# Mutations in an antibody Fv modelled against a DUF4143 domain-containing protein

The site on this gammaproteobacterial DUF4143 domain-containing protein posed a problem of mixed chemistry. Its strands and loops presented acidic and basic side chains, aromatic rings and a pair of glycines with exposed backbone, so a binder had to reconcile charge, hydrogen bonding and shape. All structures and outcomes were computed, and none was confirmed by experiment.

Target sequence: MSISRQTVDQYLYEFDQSYQVTYVNYSRANELTDAQLLLTLERGCERKTFAFSQPHFSDVDKNLIASHGLYIAAIKSSPLAPNRVEVGDIEGGFSYFSAKNVKNITPTA

Starting Fv: VH: EVQLVQSGAEVKKPGSSVKVSCKASGYSVDKNHIHWVRQAPGQGLEWIGYIYMGNGKTKYAQKFQGRVTLTSDKSTSTAYMELSSLRSEDTAVYYCARFNVHYPKKNVWGQGTTVTVSS VL: DIQMTQSPSSLSASVGDRVTITCRASEHIDEFLSWYQQKPGKVPKLLIYNADDLQEGVPSRFSGSGSGTDFTLTISSLQPEDVATYYCQHLDEDGATFGQGTRLEIK

Predicted structure:
């Protein structure tokens, strides 16, 4: 079965090449919580952390942990693909994963 | 900032071959898909093919299959297009371009290379 | 190969007119469609991507719409600097395809 790739509706965050992924944590679903992926990006002293629910990884053989320059985007609805967000590579223009939603969970001082 | 710089204009005789270079500069060039597009005088844009700079994978438009060869040199971040068995109809400006499927807003074009095929 | 068919092939309109250019794909391409503007002697300039997203720096009088096979570029109020040839483009992992172009002129 061919799954139609969803086009981007809106780029919610665009982290240029000065931002690097420094932390990725995947937690499996259990009876009480959905699967979750935590993603942290850093530039100097600036860091941002996002939580993604129900992540689904794309079929690309690309290393997210070593990457620089990511976007987080809302993706257009599709009957075949209910996920609402996508994380991809700005320079390569490919998707790393999609997810049901995203929250910015960056701690405040 | 990604920039694509192409080799200079070429004048060729029918039956010969031409090889145009496209040097990519910028961050993470190995993630780029370098496309080739031509435009004959007064005509529209015509896609030729692409090469993925990361591993050299190519795709060609059906019209050009068998006459065009796309190659790359990773150490110099340079893509090449070679078109063989040239005819006068191959007279055109040849562009290289970076096109991204999921992030098209950073697409960029080379300056173009004029290839003239005449007796 | 996917075919992209633009209409009309050429168009004359007055300053201030609403201009519509259409593009039809031979297969369903979701919203993987861009619109380019090209002036003589220049490289093509991206106007619209993902069918309806306006590129930064492009005037808001330009808009795009459509999904699947039928797509439209609209200029809400034509300006003299909009004289150009316009192309639709589909792009996917198998490559790109351009429409044949629409030449736009001022009456």
């Amino acid at each position: 079965m061919s799954i139609s790739r969803q086009t981007v509706d809106q780029y919610l965050y665009e982290f240029d090449q000065s931002y690097q992924v420094t932390y990725v944590n995947y937690s499996r679903a259990n009876e009480l919580t959905d699967a979750q992926l935590l993603l942290t990006l850093e530039r100097g002293c600036e860091r941002k952390t996002f939580a993604f629910s129900q992540p689904h990884f794309s079929d690309v053989d690309k290393n997210l942990i070593a990457s620089h320059g990511l976007y987080i985007a809302a993706i257009k609805s599709s009957p075949l693909a209910p996920n609402r967000v996508e994380v991809g590579d700005i320079e390569g223009g490919f998707s790393y994963f999609s997810a049901k939603n995203v929250k910015n969970i960056t701690p405040t001082a | 900032e990604v920039q694509l710089v192409q080799s200079g204009a070429e004048v060729k005789k029918p039956g010969s071959s031409v090889k145009v270079s496209c040097k990519a500069s910028g961050y993470s060039v190995d993630k780029n898909h370098i496309h080739w597009v031509r435009q004959a005088p007064g005509q529209g844009l015509e896609w030729i093919g692409y090469i993925y700079m990361g591993n050299g994978k190519t795709k060609y438009a059906q019209k050009f299959q068998g006459r065009v060869t796309l190659t790359s040199d990773k150490s110099t971040s340079t893509a090449y297009m070679e078109l063989s068995s040239l005819r006068s109809e191959d007279t055109a400006v040849y562009y290289c371009a970076r096109f991204n499927v999921h992030y098209p807003k950073k697409n960029v074009w080379g300056q173009g290379t004029t290839v003239t095929v005449s007796s | 190969d996917i075919q992209m068919t633009q209409s009309p092939s050429s168009l004359s309109a007055s300053v201030g007119d609403r201009v519509t250019i259409t593009c039809r794909a031979s297969e369903h391409i979701d919203e993987f469609l861009s619109w380019y503007q090209q002036k003589p002697g220049k490289v093509p300039k991206l106007l619209i991507y993902n069918a309806d997203d306006l590129q930064e720096g492009v005037p808001s009088r330009f808009s795009g719409s459509g999904s699947g096979t039928d797509f439209t570029l609209t200029i809400s109020s034509l300006q003299p600097e909009d004289v150009a040839t316009y192309y639709c483009q589909h792009l996917d992992e198998d490559g790109a395809t351009f429409g044949q172009g629409t030449r736009l002129e001022i009456k």

Binder residues carry H: (heavy chain) or L: (light chain), and target residues have no prefix. Numbering is sequential along each chain. Each step was made on, and compared with, the running best, initially the starting Fv. Mutations were carried forward only where stated.

Step 1. With H:K105Y in CDR-H3 and L:F32M in CDR-L1, the design was expected to be a much weaker binder. The lysine had formed a salt bridge with E14, which the neutral tyrosine did not replace. The phenylalanine had rested against R5, Q6 and T7, whereas methionine reached only R5. Either loss could have contributed.

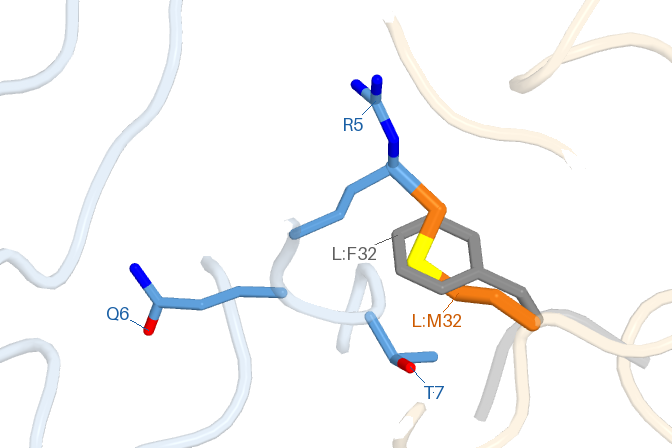
L:F32M is shown near R5, Q6 and T7, with the old side chain in gray, the new one in orange and target residues in blue. The close-ups each come from a single predicted structure, whose polar contacts are dashed; some don't hold up in repeat predictions, and the text doesn't count them.

Step 2. Combining H:R98Y in CDR-H3 with L:F32N gave what was expected to be a weaker binder. Tyrosine kept the arginine's hydrogen bond to the E91 backbone but could not keep its salt bridge. Asparagine traded the phenylalanine's broad contact for a hydrogen bond to R5, and L:E93 lost its salt bridge to that residue.

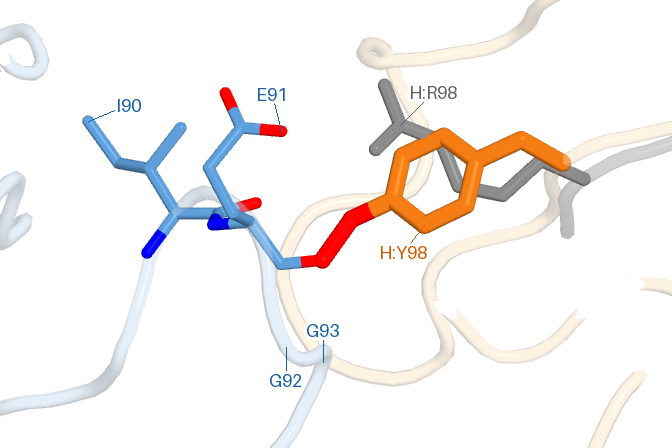
H:R98Y is shown with I90, E91, G92 and G93.

Step 3. H:Y52E in CDR-H2 and H:Y103R in CDR-H3 were together expected to weaken binding. H:E52 turned a marginal contact with K62 into a salt bridge. H:Y103 had lain against Y11, E14, Y71 and I90, hydrogen bonding to E14. Arginine reached the same residues and paired with E14, but the Fv moved, and H:R98 and H:N100 lost backbone hydrogen bonds to E91 and I90, respectively. The added salt bridges apparently did not compensate.

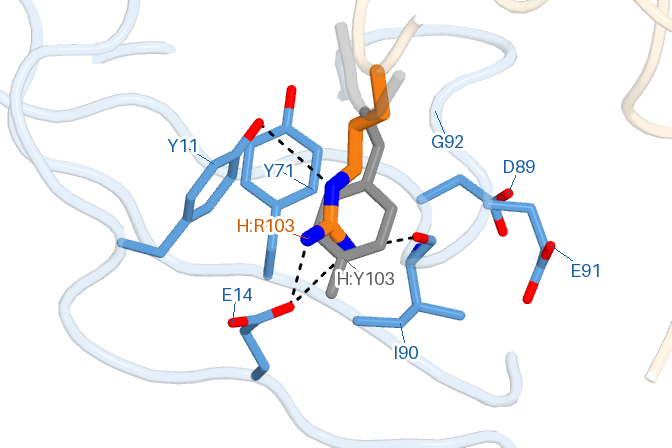
H:Y103R is shown with Y11, E14, Y71 and the stretch from D89 to G92.

Step 4. H:K31M in CDR-H1 left the expected binding about unchanged. Methionine gave up the lysine's salt bridge to D89, stayed against F94 and reached K62 and H68. The new contacts may have offset the lost charge pair.

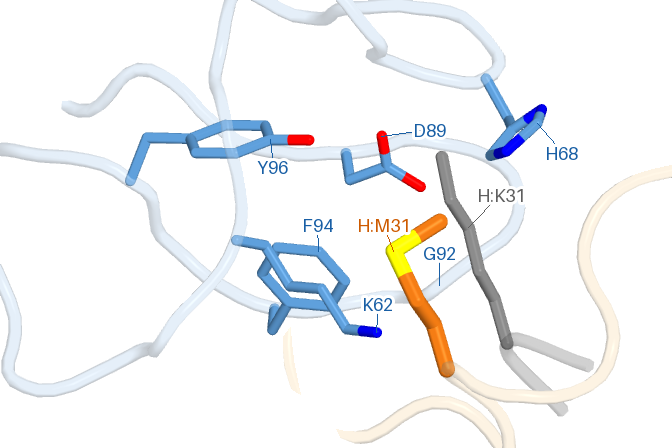
H:K31M is shown with K62, H68, D89, G92, F94 and Y96.

Step 5. H:N100F alone, in CDR-H3, was expected to make a much weaker binder. Asparagine had hydrogen bonded to the backbone of I90 and E91 and lain against G93. The mutant could not be placed reliably on the target, so its contacts were unknown. A rigid ring may have been too bulky beside this loop.

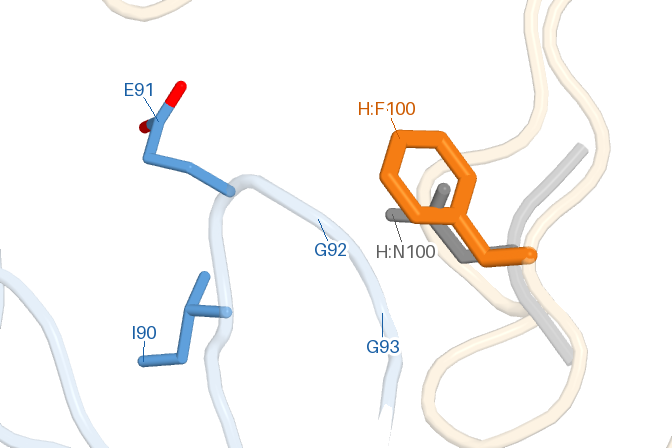
H:N100F is shown with I90, E91, G92 and G93.

Step 6. The H:Y103D and L:F32L variant was expected to be a weaker binder. Aspartate kept none of the tyrosine's contacts, plausibly because it was short and carried the same charge as E14. Leucine touched only R5. The Fv also shifted, and the salt bridge from H:R98 to E91 was lost.

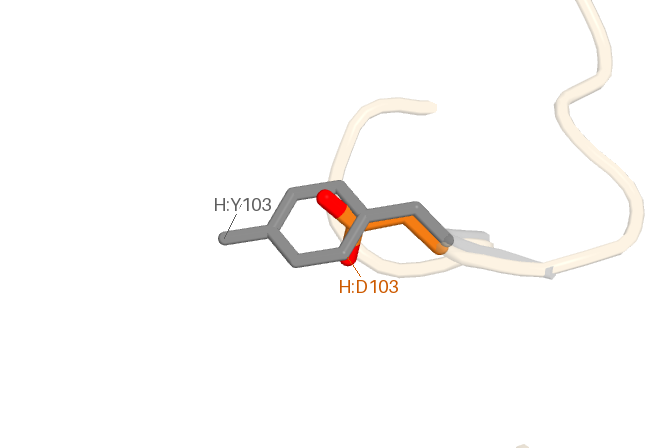
H:Y103D is shown with the old binder laid onto the new pose, and no target residue is close enough to be drawn.

Step 7. H:H33Y in CDR-H1 produced what was expected to be a stronger binder, and it became the running best. Histidine had only grazed G92, whereas tyrosine hydrogen bonded to K62, probably helped by its longer reach. H:K31 also gained a hydrogen bond to Y96, and H:N100 settled against G92.

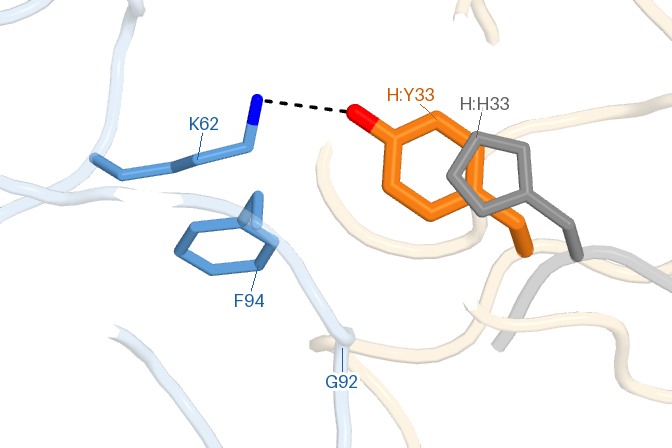
H:H33Y is shown with K62, G92 and F94.

Step 8. With L:D30E in CDR-L1 and L:D53K in CDR-L2, the design was expected to be a stronger binder, and both mutations were carried forward. The longer acid at L:30 converted a simple contact with R5 into a salt bridge. L:D53 had scarcely reached V8, while lysine paired with D9, despite lying near the positive K76. L:N50 gained a hydrogen bond to the V8 backbone. Better charge matching was a likely explanation, though neither mutation was tested alone.

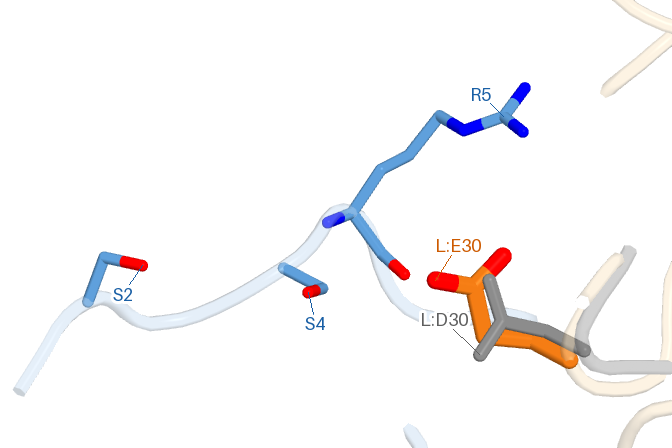
L:D30E is shown with S2, S4 and R5.

Step 9. H:Y103L, paired with L:N50W in CDR-L2, was expected to give a much weaker binder. The pair removed the ring and hydroxyl that had engaged Y11, E14, Y71 and I90, along with the amide that had bonded to the V8 backbone. No reliable complex emerged, so the new side chains could not be assessed.

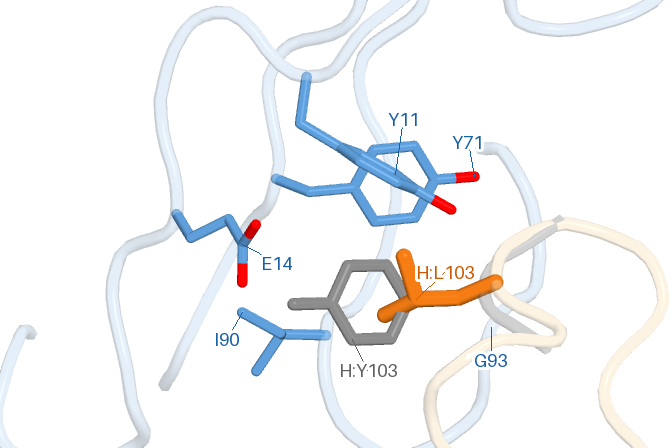
H:Y103L is shown with Y11, E14, Y71, I90 and G93.

Step 10. H:Y52E, now on its own, was expected to bind about as well as the running best. A salt bridge to K62 replaced the tyrosine's contact with that residue, without evident benefit. This suggested that H:Y103R had caused the decline in step 3, although the background differed.

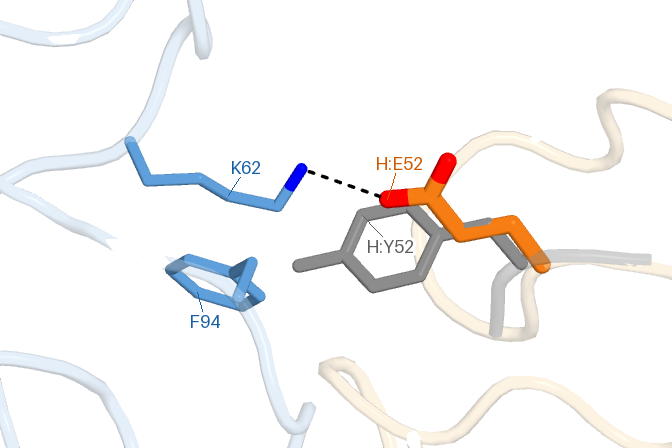
H:Y52E is shown with K62 and F94.

Step 11. After H:S28T in CDR-H1 and L:K53S, a weaker binder was expected. Serine at H:28 had hydrogen bonded to Q17 and touched E91, but the branched threonine hardly met either. The short, neutral L:S53 lost the salt bridge to D9. Both changes removed polar contacts, and their effects could not be separated.

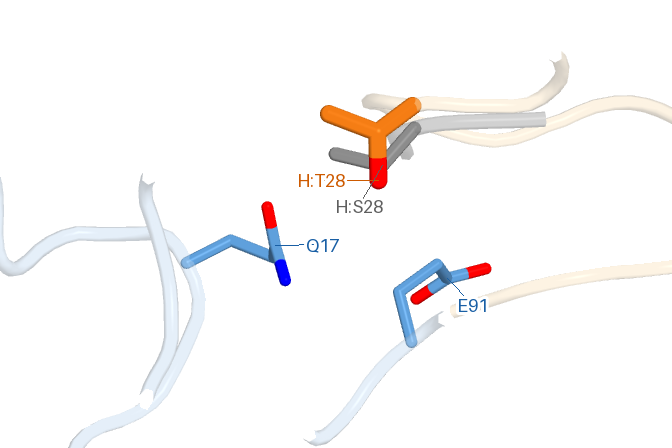
H:S28T is shown with Q17 and E91.

Step 12. H:K105D with the framework mutation L:Y49S was expected to yield a weaker binder. The lysine had lain against Y11 and paired with E14. Aspartate did neither, serine lost the tyrosine's slight contact with Y11, and the Fv moved. As in step 1, losing the positive partner for E14 was a plausible cause.

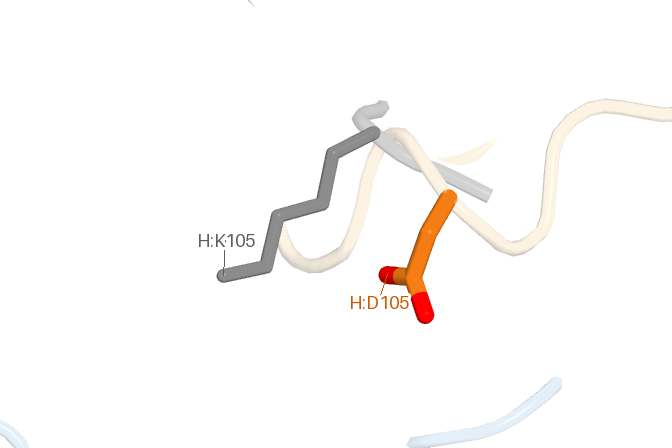
H:K105D is shown with the old binder laid onto the new pose, and no target residue lies near enough to appear.

Step 13. H:N100L and H:H102R, both in CDR-H3, were expected to make a stronger binder, which became the running best. Arginine kept the histidine's main-chain hydrogen bonds to Y11 and G93, turned its hydrogen bond with E86 into a salt bridge, and reached F94 and the Q6 backbone. Leucine stayed against G92 and G93 without the asparagine's hydrogen bonds. H:N32 gained a bond to the E91 backbone, while H:R98 lost its salt bridge. The contacts pointed to the arginine, but it was not tested alone.

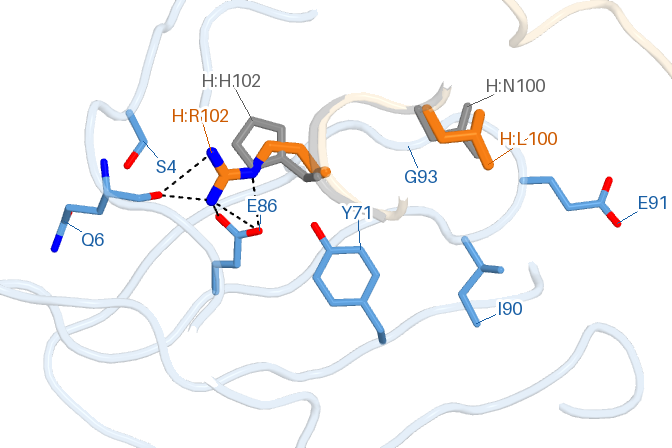
H:H102R and H:N100L are shown with S4, Q6, Y71, E86, I90, E91 and G93.

Step 14. H:L100G and the reversion L:E30D made little difference to the expected binding. Glycine retained only faint contact with G92 and G93, and aspartate lost the salt bridge to R5. New contacts, including H:K31 with Y96, may have compensated. Neither H:L100 nor L:E30 appeared essential.

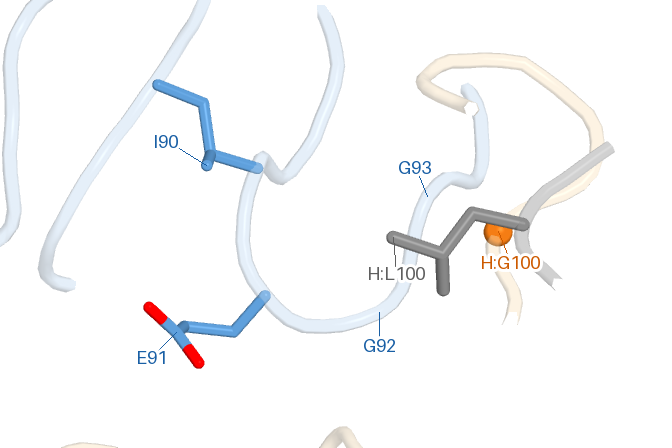
H:L100G is shown with I90, E91, G92 and G93.

Step 15. H:K57A in CDR-H2 gave a design expected to be neither a stronger nor a weaker binder. Neither side chain engaged the target consistently, which fitted a position outside the interface.

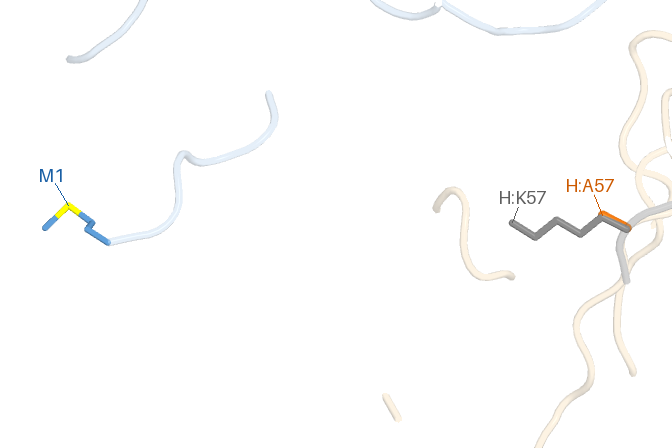
H:K57A is shown with M1.

Step 16. The design carrying H:L100M and H:R102K was expected to be a weaker binder. Methionine covered the same glycines as leucine. Lysine preserved the E86 salt bridge and the backbone hydrogen bonds, and also reached S4 and Y71. Although H:N32 lost its bond to E91, the contacts did not clearly explain the decline.

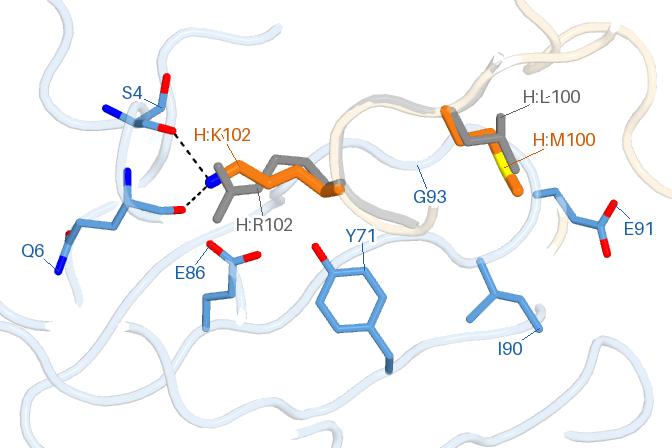
H:R102K and H:L100M are shown with S4, Q6, Y71, E86, I90, E91 and G93.

Step 17. When H:Y103D was combined with L:F32R, a much weaker binder was expected. Aspartate lost the tyrosine's contacts and put a negative charge near E14. Arginine gave up the phenylalanine's contact with T7 and found no lasting partner. The Fv shifted, drawing H:L100 off G93 and H:R102 off F94.

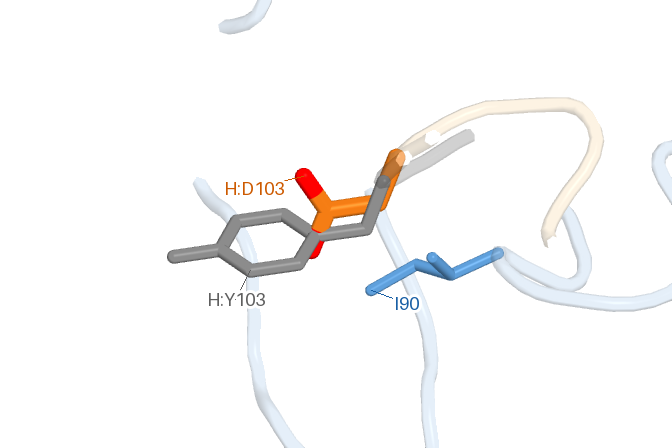
H:Y103D is shown with I90, with the old binder laid onto the new pose.

Step 18. H:L100F, together with L:E31I in CDR-L1, was expected to be a much weaker binder. Phenylalanine lay against E91, G92 and G93, while isoleucine touched T7 without the glutamate's hydrogen bond. Bonds from H:N32, L:N50 and L:K53 to the target backbone also disappeared. The result fitted the poor tolerance for a ring at H:100 in step 5, though L:E31I may have contributed.

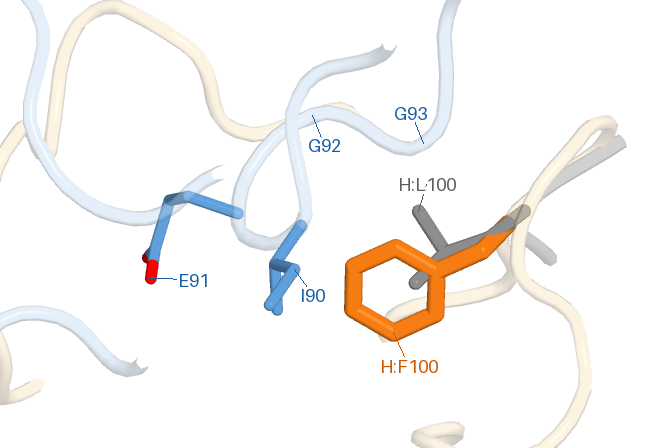
H:L100F is shown with I90, E91, G92 and G93.

The best design overall came from step 13 and carried H:H33Y, H:N100L, H:H102R, L:D30E and L:D53K. It was expected to be a much stronger binder than the starting Fv, and its interface was modelled with confidence.

Final Fv: VH: EVQLVQSGAEVKKPGSSVKVSCKASGYSVDKNYIHWVRQAPGQGLEWIGYIYMGNGKTKYAQKFQGRVTLTSDKSTSTAYMELSSLRSEDTAVYYCARFLVRYPKKNVWGQGTTVTVSS VL: DIQMTQSPSSLSASVGDRVTITCRASEHIEEFLSWYQQKPGKVPKLLIYNADKLQEGVPSRFSGSGSGTDFTLTISSLQPEDVATYYCQHLDEDGATFGQGTRLEIK

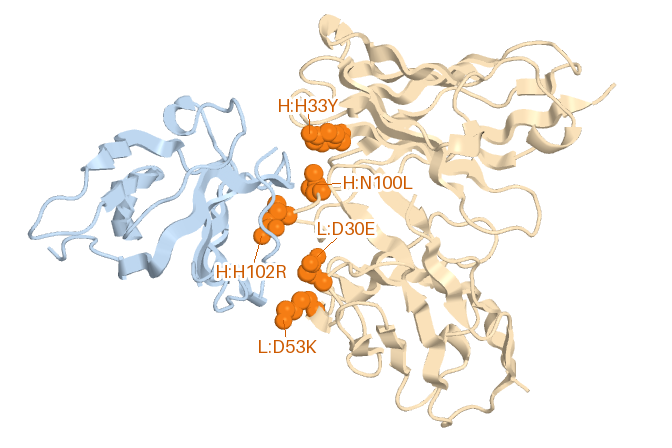
The final complex is shown with the target in pale blue, the binder in pale orange and the side chains that differ from the start as orange spheres.

The predictions favored an interface centered on CDR-H3, with arginine at H:102 pairing with E86, tyrosine at H:103 lying against Y11, Y71 and I90, and lysine at H:105 pairing with E14. Beside G92 and G93, H:100 accommodated leucine or glycine. Tyrosine was preferred to histidine at H:33, although its bond to K62 was not evident in the final model, and H:31 accepted lysine or methionine against F94.

On the light chain, the predictions favored an acid at L:30 near R5, glutamate at L:31 and phenylalanine at L:32 against T7, asparagine at L:50 for the V8 backbone, and lysine at L:53 for D9. They disfavored phenylalanine at H:100, acids at H:103 or H:105 near E14, and every tested replacement of H:Y103 or L:F32. Most of this evidence came from paired mutations, so the preferences at individual positions remained inferences.